Designing a minibinder against PilZ from Desulfovibrio

The target is the pilus assembly protein PilZ from Desulfovibrio, or possibly one domain of it.

Target sequence: MNSFEFSIGGEESARRAFRAQVPGLEVWVAEHDAAYSVKDVSATGLAVQTQGKPFKEGQSVHLDMMISKRLFISQLPCKVVRVLASGVVAFDFLELDRRQEARLDKLVLEVQKRSIAKKRTGLEED

The binding site combines a helical stretch of the target, from E101 to R120, with strand residues D92 and F93 and loop residues R15 to F18, A43, T44, L94 and E95. A minibinder of 66 residues meets it mainly through two helices.

Starting binder: QYKLSEKEYYDLFLNNFRAYFAQKRRRGKSPKEIKRYLYYRFLDRAKDEGLEVPESEALNLVSEVQ

All structures and outcomes here are computed predictions, not laboratory measurements. Each step alters the incumbent, the best design so far, and is compared with it. Changes always refer to binder residues.

Following L12->N, in the first helix, the binder is predicted to bind much less tightly. The leucine rests against the target's Q112 and I116, whereas asparagine reaches only Q112. A new contact between binder A19 and target R16 does not compensate. The likely cost is placing a polar amide where a hydrocarbon side chain covered a nonpolar patch. L12 stays.

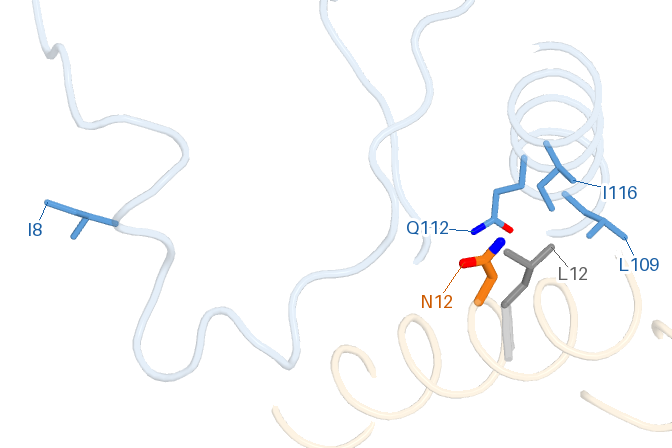
L12->N near target L109, Q112 and I116, with the old side chain gray, the new one orange and target residues blue. Dashes in these pictures mark polar contacts in a single prediction; the discussion ignores those that don't recur across predictions.

Judged against the incumbent, R41->Q in the second helix greatly diminishes predicted binding. The arginine lies along the target's E101 and forms a salt bridge with D105. With glutamine, the binder cannot be placed reliably, so no new contacts can be described. A shorter, neutral side chain presumably fails to satisfy this acidic surface, and R41 is retained.

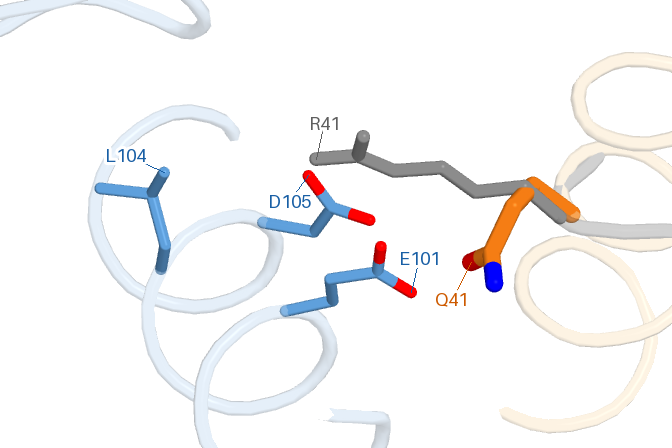
R41->Q near target E101, L104 and D105, with the variant laid onto the earlier design's pose.

The verdict on D11->E is that predicted binding is essentially unaffected. Neither acid makes a lasting contact with the target from this position in the first helix, so an extra methylene group probably has little to act on. The incumbent stands.

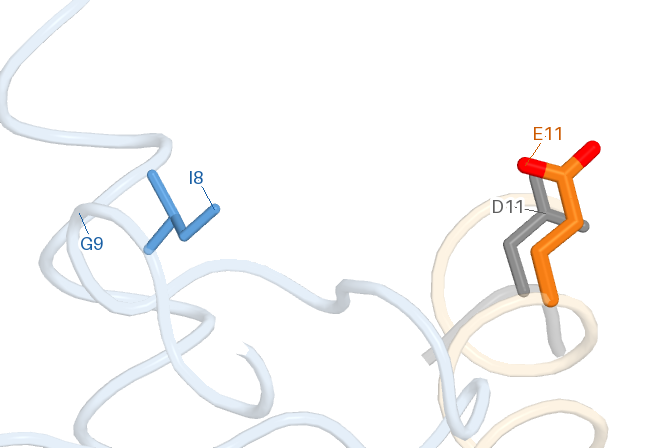
D11->E with target I8 and G9.

After R18->A, also in the first helix, the binder is expected to hold the target less tightly. The arginine has no persistent target contact, and alanine merely grazes the target's R15. The contacts do not explain the loss, and the change is dropped.

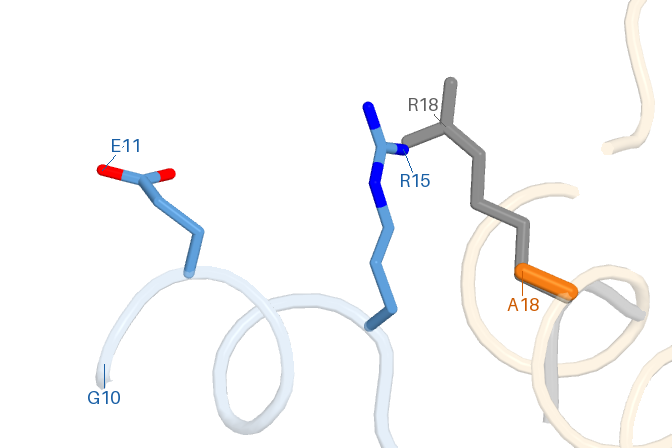
R18->A with target G10, E11 and R15.

Relative to the incumbent, the combination of E8->D, R26->Y and R27->L in the first helix sharply reduces predicted binding. Aspartate preserves the salt bridge from position 8 to the target's R120, and tyrosine gives up only a faint contact with target D92. Leucine, however, loses R27's salt bridge to D92, its hydrogen bond to the backbone of target F93 and its packing against target L94. The binder shifts, and its R45 no longer packs against target D105. Losing R27 is the most plausible cause, though this step cannot isolate it. All three changes are discarded.

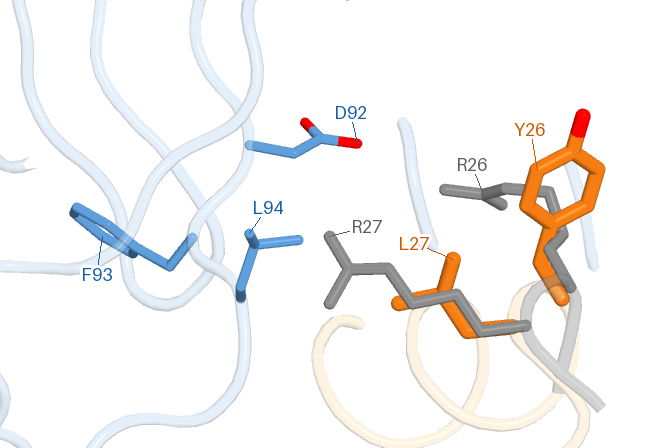
R27->L and R26->Y near target D92, F93 and L94.

For K24->Q, the prediction is improved binding. The lysine, in the first helix, forms a salt bridge with the target's E95, which glutamine only brushes. Meanwhile, binder F17 comes to rest against target A43. Because binder K29 also pairs with E95 in the starting design, the second lysine may be redundant, although the contacts do not settle why removing it helps. The Q24 design becomes the incumbent.

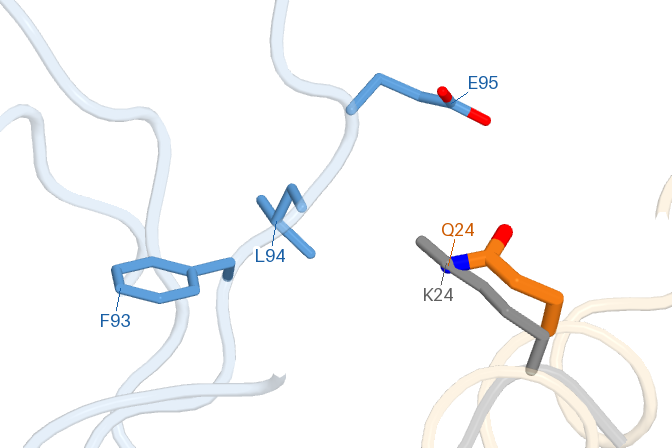
K24->Q near target F93, L94 and E95.

With R18->Y, the binder is predicted to bind less tightly. Tyrosine packs against the target's R15, where arginine has no stable partner, yet the added contact brings no benefit. Since both a small and a large replacement fare worse, R18 may act indirectly, perhaps through its charge or by supporting the binder's own structure. It remains in place.

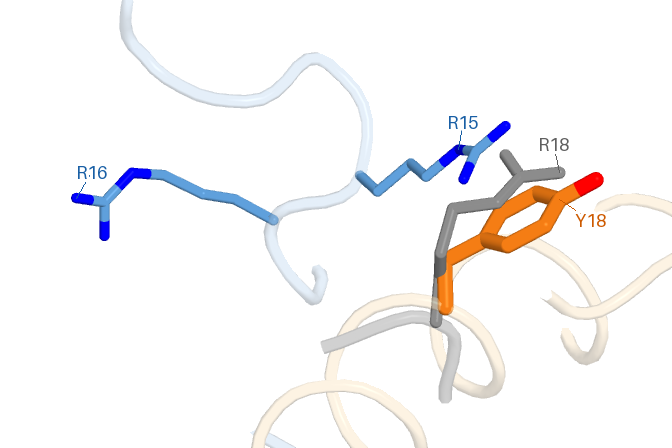
R18->Y beside target R15 and R16.

Compared with the incumbent, Q23->H in the first helix weakens modelled binding. Glutamine packs against the target's T44 and hydrogen bonds to both its backbone and target D92. Histidine bonds to and lies against D92 but leaves T44, which binder Y20 now contacts. The flexible amide seems better able than a rigid ring to reach the T44 backbone, and Q23 is kept.

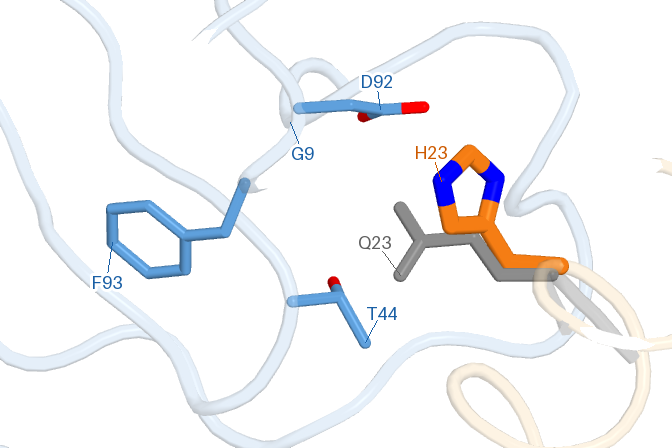
Q23->H among target T44, D92 and F93.

The result for N15->E is no real difference in predicted binding. From the first helix, asparagine skims the target's R16, A17 and F18. Glutamate packs against F18 and hydrogen bonds to target Q112. These contacts may only repay the cost of stripping water from a charged group. The incumbent keeps N15.

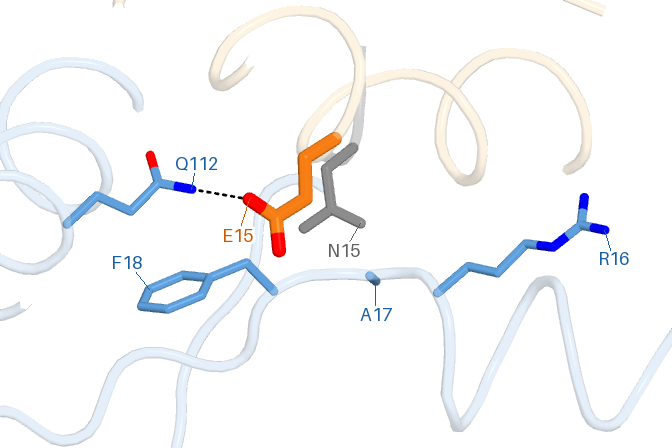
N15->E near target R16, A17, F18 and Q112.

Following Y20->I and F21->Y in the first helix, together with P31->A in the second, the binder is expected to bind more tightly. Y20 hardly reaches the target's T44, whereas isoleucine settles against target A43, a natural partner for a compact nonpolar side chain. Positions 21 and 31 have no sustained target contact before or after. Elsewhere, binder Y9 packs against target L109 and K113 and hydrogen bonds to the latter, while binder F17 leaves A43 and binder Q23 loses its bond to target D92. The isoleucine may help directly and the other two through the fold, but the credit belongs to the set. All three enter the new incumbent.

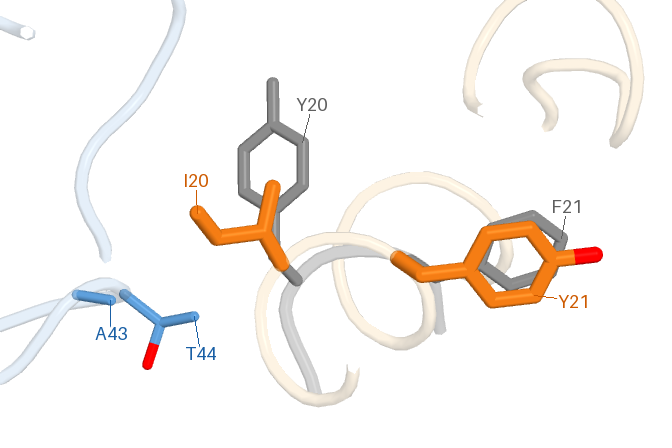
Y20->I and F21->Y near target A43 and T44.

Set against the incumbent, L12->P greatly diminishes predicted binding. Leucine here touches the target's L109, Q112 and I116, and proline keeps only Q112. The binder moves, and its Y2 loses hold of target A117 and R120. New contacts from binder Q23 to the target F93 backbone and from binder R45 to target L109 do not make up for this. Proline may distort the helix, but like asparagine it also abandons I116, suggesting that leucine's nonpolar reach matters. L12 stays.

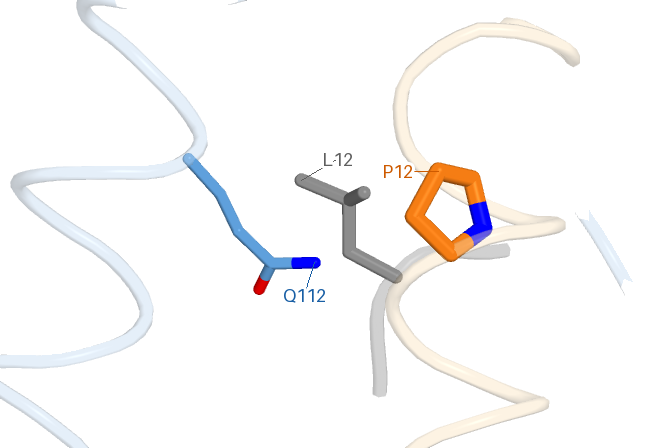
L12->P beside target Q112, with the old binder laid onto the new pose.

The outcome of D44->E, in the second helix, is about the same predicted binding. Both acids form a salt bridge with the target's R98, which apparently accommodates either length. D44 is retained.

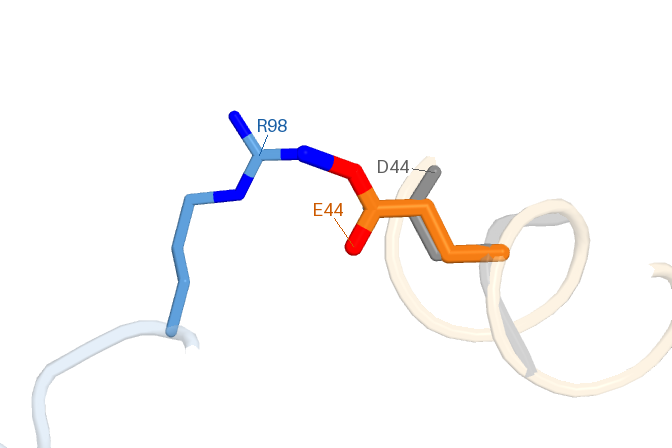
D44->E with target R98.

After F13->M in the first helix, the binder is predicted to bind more tightly. Phenylalanine only grazes the target's L109, while methionine packs against it. A flexible nonpolar chain can probably fit this leucine more closely than a flat ring can. The gain comes even though binder Y9 loses its packing on L109 and its packing and hydrogen bond with target K113. The M13 design is now the incumbent.

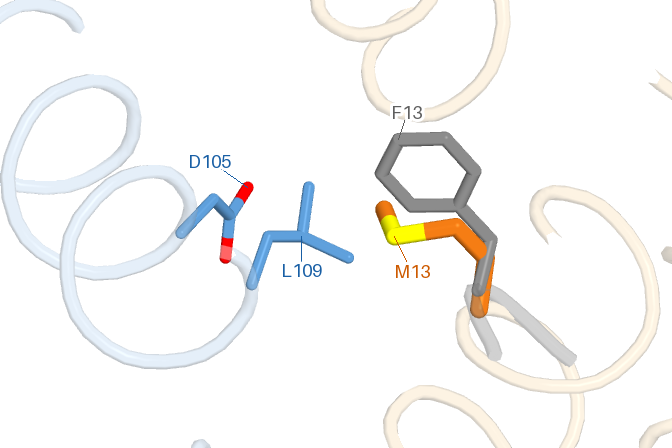
F13->M near target D105 and L109.

Judged against this incumbent, E49->Y in the second helix lowers computed binding strength. Glutamate packs against the target's L109 and forms a salt bridge with K113, although it also sits near the like-charged target E110. Tyrosine removes that repulsion but loses the bridge and scarcely meets L109, which binder Y9 contacts again. The pairing with K113 appears to be worth more than the repulsion costs, and E49 stays.

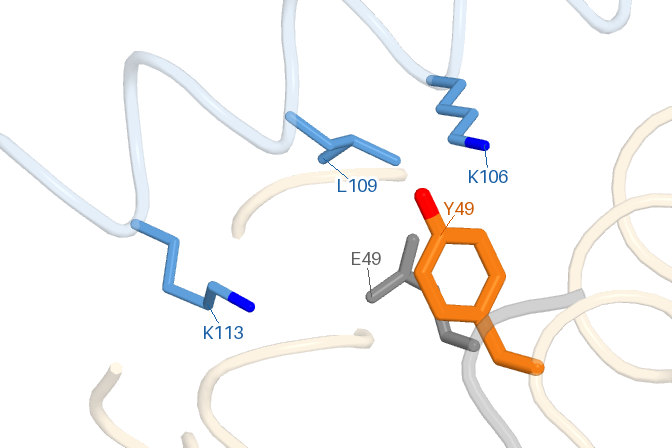
E49->Y near target K106, L109 and K113.

For Y9->M, Q23->E and R41->K together, the prediction is much poorer binding. At position 9, in the first helix, methionine packs against the target's K113 in place of tyrosine's slight contact with L109. Lysine keeps R41's salt bridges to target E101 and D105 but not its packing along E101. Glutamate loses Q23's packing and backbone hydrogen bond at target T44 and brings a negative charge close to target D92. Binder Y2 also trades target I116 and R120 for R114, while binder L4 gains target I116 and binder L12 gains target F18. Repulsion from D92 and the loss of T44, which histidine also suffered, are plausible causes, but the changes cannot be separated. None is kept.

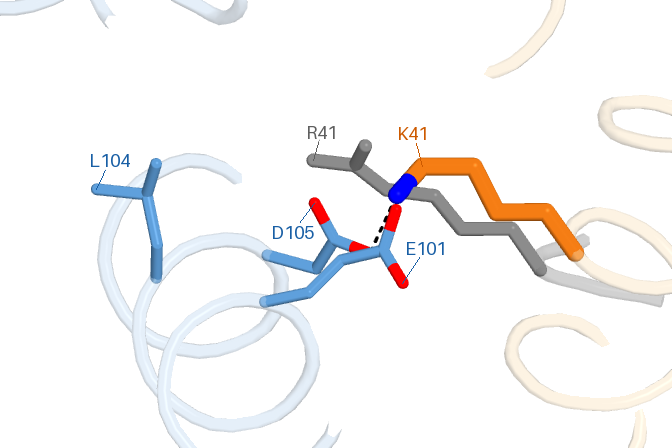
R41->K near target E101, L104 and D105.

With Q66->R, the binder is expected to bind about as tightly as the incumbent. The glutamine at its C-terminus makes a glancing contact with the target's R15, and arginine makes no consistent one. This end of the chain probably contributes little, and Q66 remains.

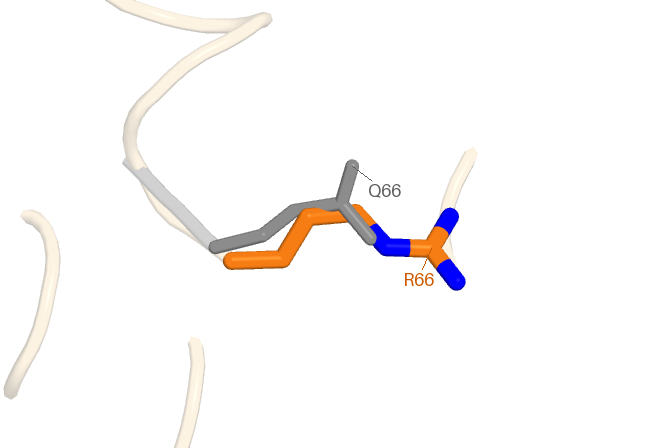
Q66->R, with no target residue close enough to be drawn.

The best design overall carries F13->M, Y20->I, F21->Y, K24->Q and P31->A. It is predicted to bind far better than the starting design, with a confidently modelled interface.

Final binder: QYKLSEKEYYDLMLNNFRAIYAQQRRRGKSAKEIKRYLYYRFLDRAKDEGLEVPESEALNLVSEVQ

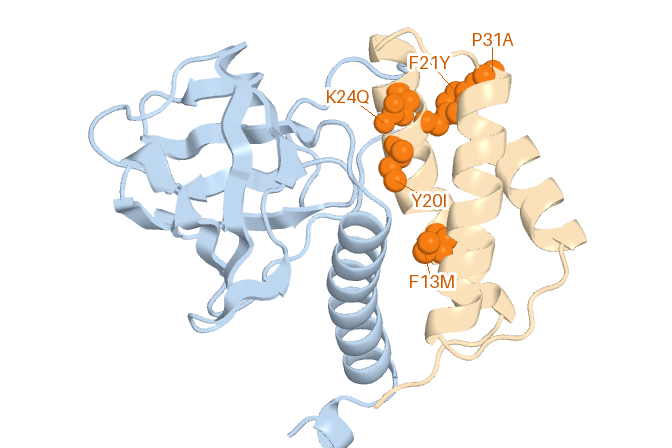
The whole final complex, with the target pale blue, the binder pale orange and side chains that differ from the start as orange spheres.

Against this target, the predictions favor nonpolar side chains that fit closely: binder L12 and M13 at the target helix around L109 and Q112, with binder Y2 and L4 covering its continuation from K113 onward. Binder I20 against target A43 follows the same pattern, although it was tested only within a set.

Around this packing, they favor complementary charges and well-placed hydrogen bonds. Binder R41 and R45 face the target's acidic E101 and D105, binder E49 pairs with target K113, and binder K29 with target E95. Binder Q23 and R27 reach the target backbone at T44 and F93, respectively, while binder N16 bonds to target Q112 and binder Y37 to target E101. Glutamine is preferred to lysine at binder position 24, and arginine is worth keeping at 18 despite its lack of a clear partner.

The predictions argue against asparagine or proline at binder position 12, glutamine at 41 and an aromatic ring at 23 or 49. Less conclusively, they discourage an acid at 23 and leucine at 27. The substitutions tried at 11, 15, 44 and 66 make little difference, so an added contact is not in itself a sign of better predicted binding.